The target is a HAD family phosphatase from Anaerobiospirillum: MALTLREQIDLYPYVIFDMDGTLLNSEIWHHEAWNQMLTEFGMPRLSTAQLYSFGGLPTPEISRRICELNHVQADINAMSKRKTELYTTKYMFNPEPFPEICNLLKELSASGKRIAIATSSHKKESEYLLGKHGILPYVHALITGEQVQRGKPNPDIYLLAAQKLGTPAEQCLVFEDTVVGMAGVKNAHMAAVKVFDGHYDCDHVIPFEEDWSPSQA

The starting binder is a 121-residue nanobody: EVQLVESGGGTVQPGGSLRLSCEVSGTSFRIIVSGWDRQAPGKQRELVATIFWRGRKLYADSVKGRFAISRDKDKNTVYLEMNNLKPEDTAVYYCDVAFIDRSGLYVSVSWGQGTQVTVSS

This is the structural model for those sequences.
């Protein structure tokens, strides 16, 4: 009989989790920060669907695309800085855990697997949120955005996580929620489980050799 | 390409009800997020309701308990049941969807032209 998704996950001794959108429901608060900045800059608010279309993109790239949508020439650095400031001062500590994925992390750690978290977010924010929600004690390594030169879809953060876990890439399984993040996992030559909004978004572990398609998952 | 057709708007008295529909059509795609936003005259567009692919729902505080979002996956249609309508609910209501197209390379968005809801005594 074919293995279930959970039985396939259980075959991996080393597991890496993305934080935002995978363990923590931070996207809705990033969306609030974007829309507050847009209001301040006199631009239209974006819908939930529009904001999800930017998932995984760097903040300056999102600002640039917003300017293109509105056919305006605005200061992209100022937009990006203001959004970041709004997020960090008003919303950064609001995210709640996705229960299913966080419980899985704890179960895998308790079963003897070595766990890392790899996040584009900063160290102080990540440690606070993961500590507040009782996740950090189960984690063997935390890799944050300032520890790598290149962000997703480059593999750098995942390769550093594997290094900290003391494992080759082939023994790692990564949980990720964005197309950009999944590209980073593939570029790291690691297996993946796609998630979205706190649930599995695939029915099998995606090996690093597979030409995976998000439209069919 | 993905297209949206909104319907169900109109004029009602306070306390009345309306059901908005957003029918999504096009070539091969997978919807991941659907929602309704609204814009009253002279005001900023605001979130009304969101429904995720697995059925989780989000509502603005101003509509909780009065509005219900739902989806018929077989018809690719998103609904907004609006009950106990108030004059402050008067707005153009917009449906939109985030989806992954056949290529699987991007999350894209489509939206409709909006449907007018007017609540007046």
């Amino acid at each position: 009989m074919a293995l279930t998704l959970r039985e396939q996950i259980d075959l991996y001794p080393y597991v890496i989790f993305d934080m935002d959108g995978t363990l923590l429901n931070s996207e809705i608060w990033h969306h609030e920060a974007w829309n507050q900045m847009l209001t301040e800059f006199g631009m239209p608010r974006l819908s939930t669907a529009q904001l999800y279309s930017f998932g995984g993109l760097p903040t300056p790239e999102i600002s640039r695309r917003i300017c293109e949508l509105n056919h305006v020439q605005a200061d992209i650095n100022a937009m990006s800085k203001r959004k970041t400031e709004l997020y960090t001062t008003k919303y950064m500590f609001n995210p709640e855990p996705f229960p299913e994925i966080c419980n899985l992390l704890k179960e895998l750690s308790a079963s003897g697997k070595r766990i890392a978290i790899a996040t584009s977010s900063h160290k102080k924010e990540s440690e606070y949120l993961l500590g507040k929600h009782g996740i950090l004690p189960y984690v063997h390594a935390l890799i944050t955005g300032e520890q790598v030169q290149r962000g997703k879809p480059n593999p750098d953060i995942y390769l550093l996580a594997a290094q900290k876990l003391g494992t080759p890439a082939e023994q790692c399984l990564v949980f990720e929620d964005t197309v950009v993040g999944m590209a980073g996992v593939k570029n790291a030559h690691m297996a993946a489980v796609k998630v979205f909004d706190g649930h599995y978004d695939c029915d099998h572990v995606i090996p690093f050799e597979e030409d995976w398609s998000p439209s069919q998952a | 390409e993905v297209q949206l057709v909104e319907s169900g708007g109109g004029t009602v008295q306070p306390g009345g009800s309306l059901r908005l529909s957003c029918e999504v059509s096009g070539t091969s795609f997978r919807i991941i997020v659907s929602g309704w936003d609204r814009q009253a005259p002279g005001k900023q567009r605001e979130l009304v309701a969101t429904i995720f692919w697995r059925g989780r729902k989000l509502y603005a505080d101003s509509v909780k308990g009065r509005f219900a979002i739902s989806r018929d996956k077989d018809k690719n249609t998103v609904y907004l049941e609006m009950n106990n309508l108030k004059p402050e609910d008067t707005a153009v209501y917009y449906c939109d969807v985030a989806f992954i197209d056949r290529s699987g390379l991007y999350v894209s968005v489509s939206w409709g032209q909006g449907t007018q809801v007017t609540v007046s005594s």

The site takes in the target's S47 and the helical residues from T48 to S53, a loop running from F196 to D201, and the C-terminal stretch around P214. Both chains are numbered sequentially, so nanobody positions follow no antibody numbering scheme. All structures and binding calls here are predictions about the interface, and none has been tested by experiment.

The first design carries the binder mutations F52Y and L105K. In CDR2, F52 rests against the target's Y52, F196 and D197, while L105 in CDR3 only grazes target V179. Our model estimates that the pair boosts binding, and this becomes the running best. The new tyrosine keeps the ring's contacts and adds a hydrogen bond to target Y52, while K105 has no lasting partner. The pose shifts, bringing binder I100 against target W212 and binder Y106 against target S53. Adding a hydroxyl without giving up the ring plausibly suits this partly polar patch, but either mutation could be responsible.

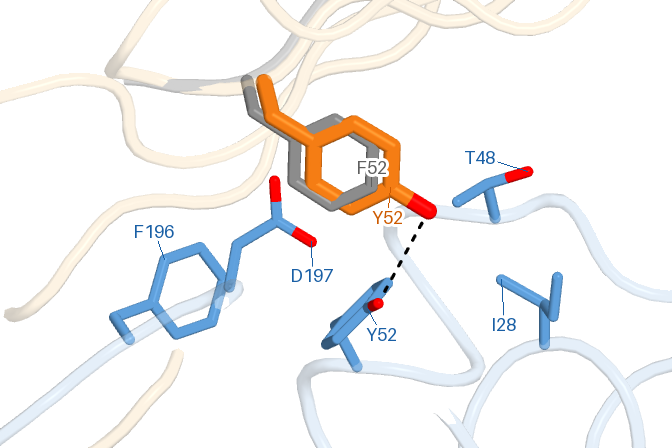
F52Y is shown with target I28, T48, Y52, F196 and D197, with the old side chain in gray, the new one in orange and target residues in blue. These views use one predicted model apiece and draw its polar contacts as dashes; a bond that most other predictions lack is treated as absent in the text.

The next design makes G104N and S110A in CDR3. G104 lies at the edge of target V179, and S110 hydrogen-bonds to target S47 and sits against Q50. When these mutations enter the running best, predicted binding is weakened, so neither is kept. Neither new residue holds a contact with the target. Alanine lacks the hydroxyl that could bond to S47, a likely cost, although replacing a flexible glycine may also disturb the loop.

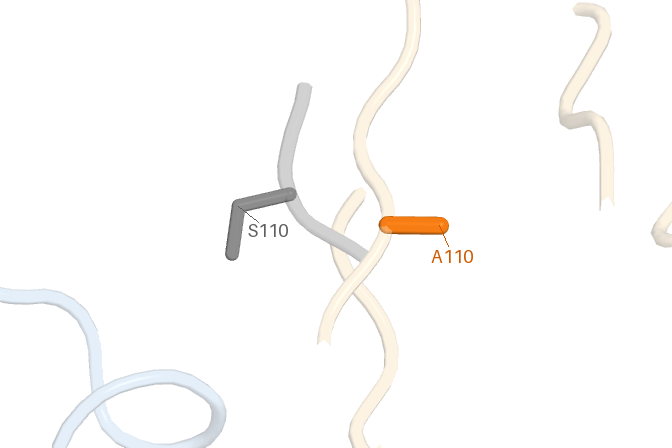
S110A is shown with the old binder laid onto the new pose and no target residue near enough to draw.

R30F and S108H come next. Binder R30, in CDR1, forms a salt bridge with target D201 and touches A217, while binder S108 lies against target A49 and Q50. The predicted call is reduced binding, and the running best stands. F30 trades the salt bridge for contact with target P214 and Q216, and H108 keeps the serine's partners. Nearby, binder D96 loses its packing against target S47 and A49, and binder S110 loses its hydrogen bond to S47. The cost may come from these losses together rather than from the salt bridge alone.

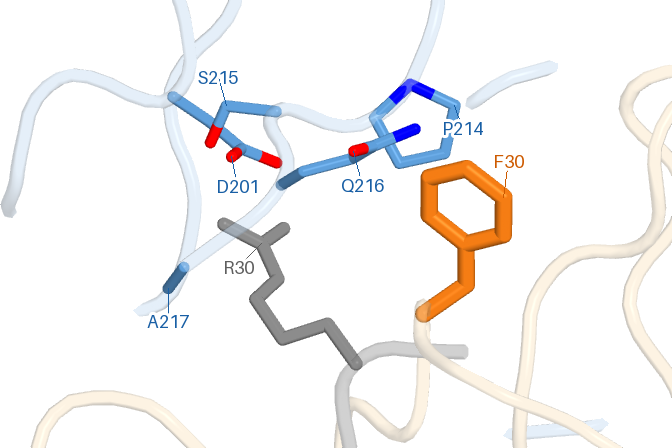
R30F is shown with target D201, P214, S215, Q216 and A217.

S28T and F29H change neighbors in CDR1 that only skim the target's tail, S28 at Q216 and A217 and F29 at A217. Our model estimates that binding is about the same, and the mutations are not carried forward. The new side chains are as loosely engaged as the old ones, which suggests that these positions are too peripheral to contribute much.

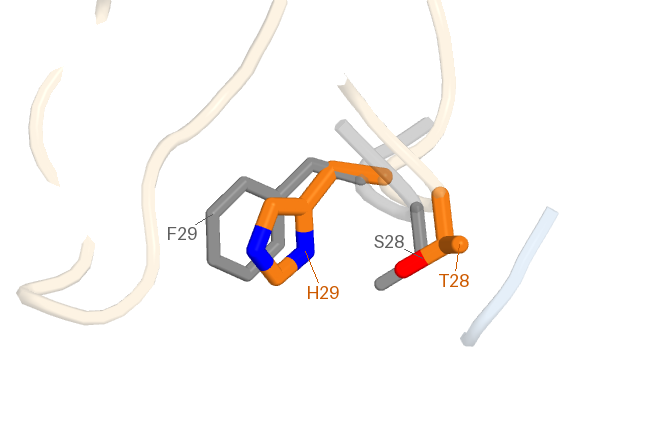
S28T and F29H are shown, with no target residue close enough to draw.

Another design combines T50Q and D96M. Binder T50 sits against target T48 and hydrogen-bonds to it, while binder D96 contacts target S47 and A49 and hydrogen-bonds to the A49 backbone. With both in the running best, predicted binding is greatly weakened, and the design is set aside. The nanobody can no longer be placed reliably, so there are no new contacts to read. Short polar side chains probably fit closely at the start of this target helix. Both replacements are longer, and methionine is a poor substitute for aspartate as a hydrogen-bond acceptor.

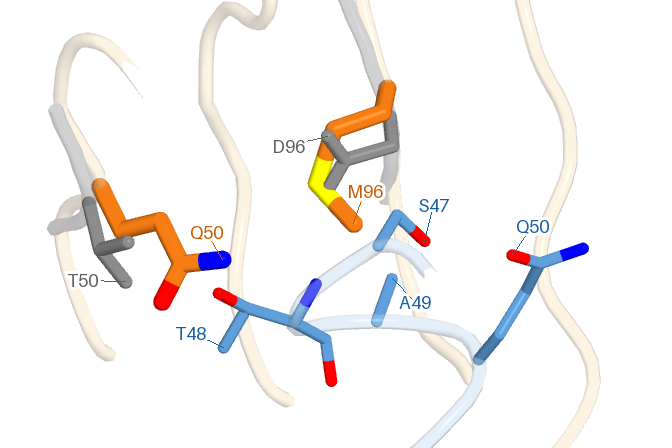
D96M and T50Q are laid onto the earlier design's pose, with target S47, T48, A49 and Q50.

R56L and Y106L put leucine into CDR2 and CDR3. R56 lies against target D197 and forms a salt bridge with it, and Y106 touches target S53 and V179. The predicted call is a large loss of binding, so the running best is unchanged. No dependable structure of the complex emerges. Leucine cannot pair with the charge on D197, which makes R56L a reasonable suspect, though its effect is not separated from that of Y106L.

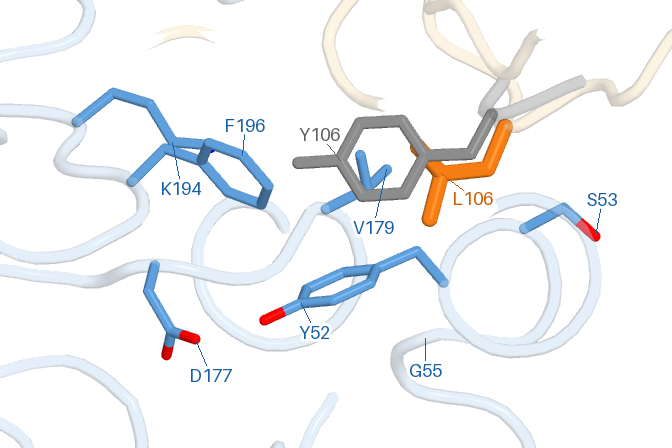
Y106L is shown with target Y52, S53, G55, D177, V179, K194 and F196.

R30I and S108Y again replace the binder arginine that reaches target D201 and A217 and the serine beside target A49 and Q50. Our model estimates essentially no change in binding, and neither is adopted. I30 lies along target S215, Q216 and A217, while Y108 stays against A49 and Q50. The D201 salt bridge thus appears dispensable, perhaps because contact with the tail compensates. Binder D96 loses the same packing as it does with R30F and S108H, so that loss alone does not explain the earlier decline.

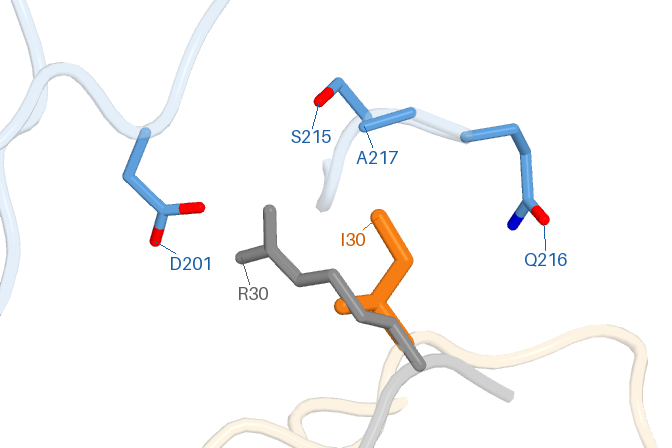
R30I is shown with target D201, S215, Q216 and A217.

The following design pairs R30E with A98H. Binder R30 is the partner of target D201, and A98 in CDR3 sits against target A49. Introduced into the running best, the pair sharply weakens predicted binding and is dropped. The model finds no convincing placement for the binder. Glutamate may be repelled by D201, histidine may be too large for the space beside A49, or both may apply.

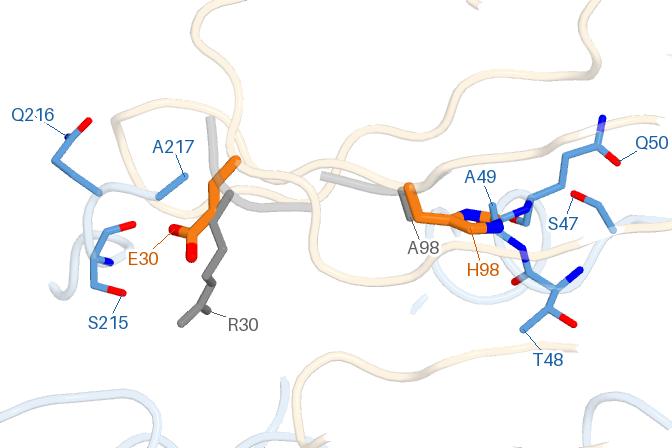
R30E and A98H are laid onto the earlier design's pose, with target S47 to Q50 and S215 to A217.

D96Y and I100F introduce aromatic rings into CDR3. D96 engages target S47 and A49, including the A49 backbone, and I100 rests on target W212 and P214. The predicted call is much poorer binding, and the running best stays. The binding geometry is too uncertain to interpret. As with D96M, a bulky replacement for the short aspartate could crowd the helix, but in both designs a second mutation may share the blame.

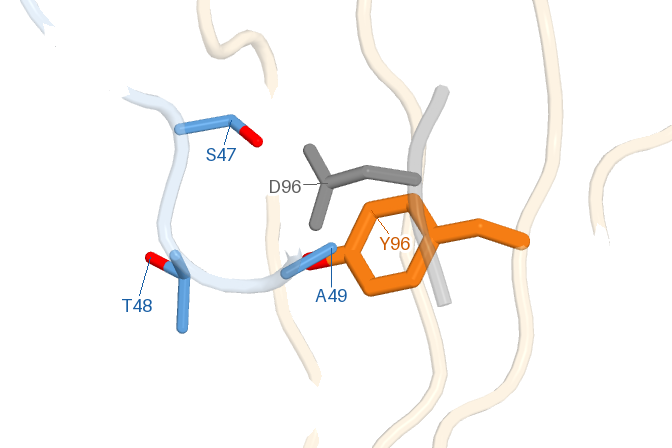
D96Y is shown with target S47, T48 and A49.

Next are L58F and Y106S. Binder L58 only brushes target I28, while binder Y106 lies against target S53 and V179. Our model estimates that the mutations boost binding, and both join the running best. F58 has no consistent contact in this structure, and S106 scarcely reaches V179. The gains appear elsewhere: binder R56 hydrogen-bonds to target N25, binder W53 meets target F196, and binder R30 meets target P214. The hydrogen bond between binder Y52 and target Y52 disappears, so it seems inessential. A smaller residue at 106 may let the loops settle differently, though the mutated residues' own contacts do not explain the gain.

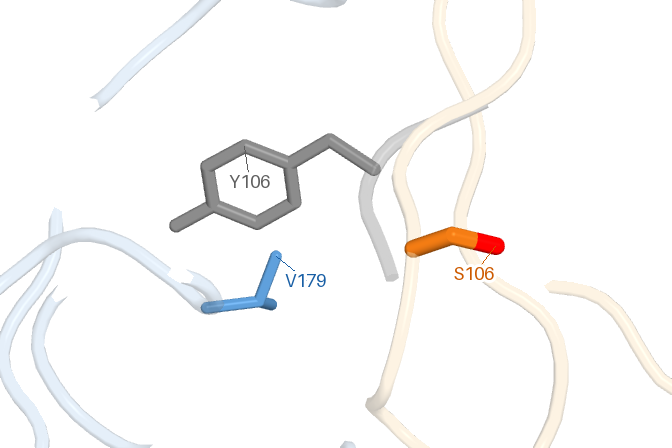
Y106S is shown with target V179, with the old binder laid onto the new pose.

I32L and R102S follow. I32 in CDR1 rests on target F196, and R102 in CDR3 makes glancing contact with target S213, P214 and Q216. When they are introduced, predicted binding is improved, and this design becomes the running best. L32 still sits on F196, and S102 remains at the fringe of S213 and P214. Leucine's different branching may fit the ring better, but the contacts change too little to show why the design improves.

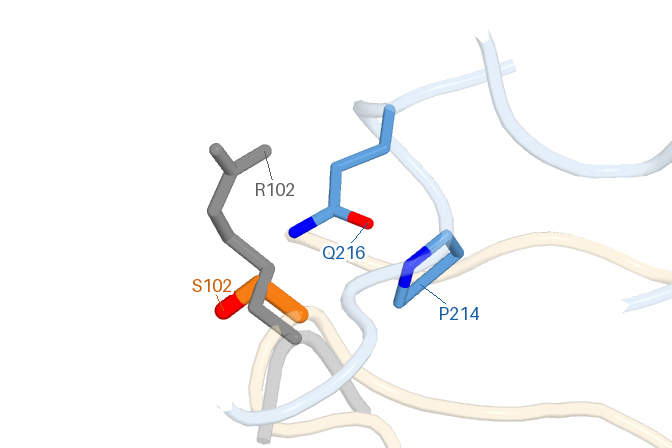
R102S is shown with target P214 and Q216.

The next mutations are R30W and D101I. Binder R30 now has both its salt bridge to target D201 and a hydrogen bond to the P214 backbone, while binder D101 hardly reaches P214. The predicted call is little or no effect on binding, so the running best is retained. W30 lies on target S213 and P214, and I101 finds no stable partner. The pose shifts, moving binder L32 from target F196 to W212 and P214 and separating binder R54 from target H199. New packing on the tail seems to offset what is lost along the loop.

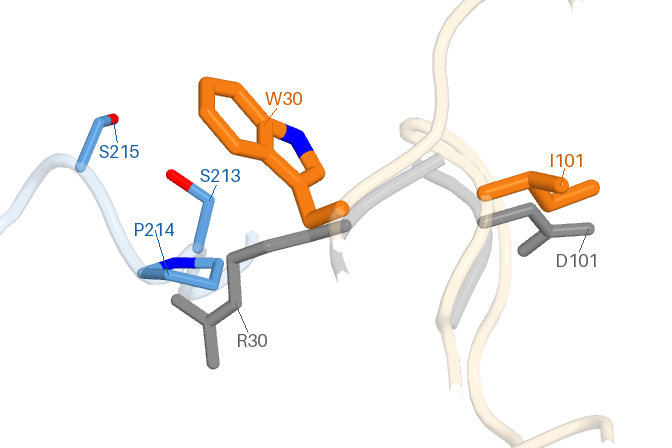
R30W and D101I are shown with target S213, P214 and S215, with the old binder laid onto the new pose.

Y52F and R56K both fall in CDR2. Binder Y52 contacts target Y52 and D197, and binder R56 hydrogen-bonds to target N25 while lying against D197 in a salt bridge. Our model estimates that the pair greatly diminishes binding, and it is not kept. F52 touches target Y52, F196 and D197. K56 preserves the salt bridge but loses the N25 bond and the packing against D197. Positive charge and an aromatic ring are apparently not enough here: arginine's broad hydrogen-bonding group, the tyrosine hydroxyl, or both seem to matter.

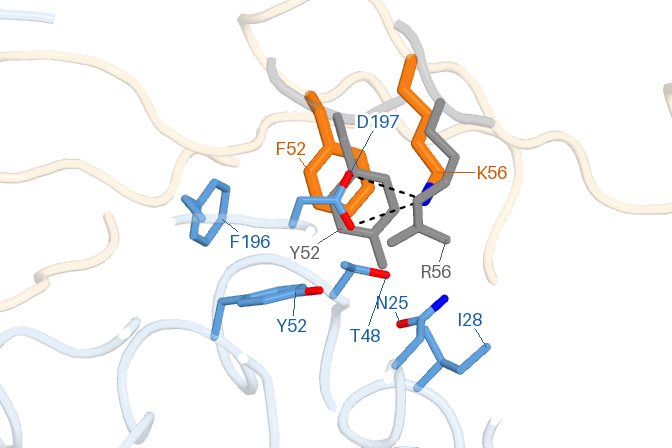
Y52F and R56K are shown with target N25, I28, T48, Y52, F196 and D197.

Another design joins T50Q with V107W. Binder T50 touches and hydrogen-bonds to target T48, and binder V107 sits against target S53. With these in the running best, predicted binding is far weaker, and both are discarded. The model cannot settle on a trustworthy pose. Both designs containing T50Q fare badly, which suggests a need for a short residue beside T48, although tryptophan could also crowd S53.

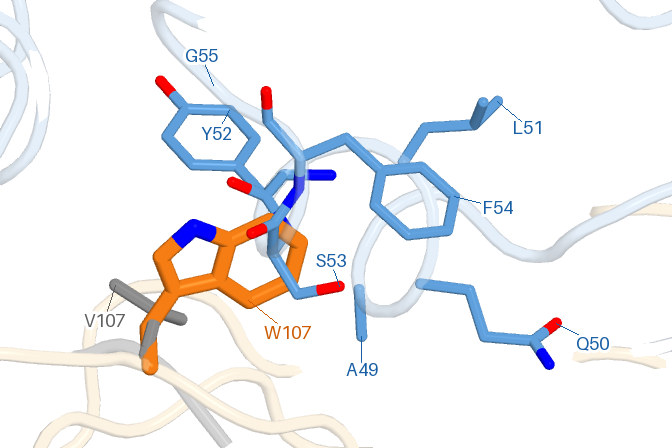
V107W is laid onto the earlier design's pose, with target residues A49 to G55.

L32F and G104I enlarge two binder residues. L32 rests on target F196, and G104 skirts target V179, W212 and P214. The predicted call is strongly reduced binding, and the running best holds. F32 contacts both target Y52 and F196, and I104 reaches target D211, so the contacts do not explain the decline. The ring may fit awkwardly, or CDR3 may need glycine's backbone freedom, which would also agree with the result for the design containing G104N.

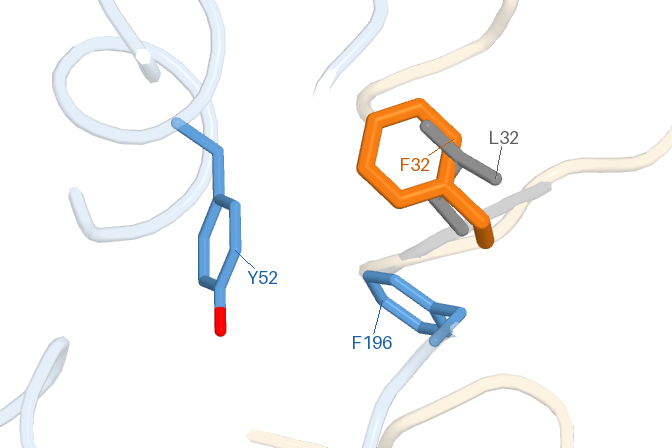
L32F is shown with target Y52 and F196.

The best design overall carries I32L, F52Y, L58F, R102S, L105K and Y106S. It is predicted to bind far better than the starting nanobody, and its interface is modelled with confidence. Its sequence is: EVQLVESGGGTVQPGGSLRLSCEVSGTSFRILVSGWDRQAPGKQRELVATIYWRGRKFYADSVKGRFAISRDKDKNTVYLEMNNLKPEDTAVYYCDVAFIDSSGKSVSVSWGQGTQVTVSS

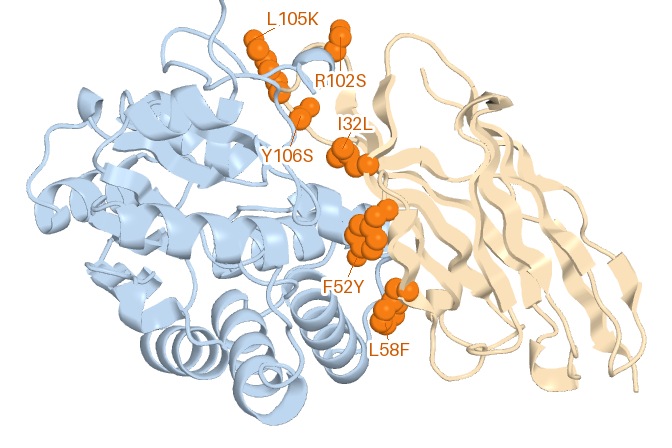
The whole final complex is shown with the target in pale blue, the binder in pale orange and the side chains that differ from the start as orange spheres.

Along the target's F196 to D201 loop, the predictions favor a binder with leucine at 32 against F196, tyrosine at 52 against target Y52 and D197, and arginine at 56 linking D197 and N25. Binder R54 adds contacts with target H199 and the Y200 backbone, and in the final model binder F58 reaches target I28. Along the S47 to S53 stretch, they favor compact binder side chains: polar T50 against target T48, D96 and A98 against A49, and valines at 107 and 109. Binder I100 supplies an aliphatic contact with target W212 and P214.

Binder position 30 is more permissive, since designs with isoleucine or tryptophan there hold level, although those with phenylalanine or glutamate fall back. The predictions argue against added bulk at binder positions 32, 50, 96, 98, 100 and 107, and against replacing R56 or G104. Because every mutation comes with a partner, these preferences are inferences from pairs, and they are firmest where different designs point the same way, at positions 50, 56, 96 and 104.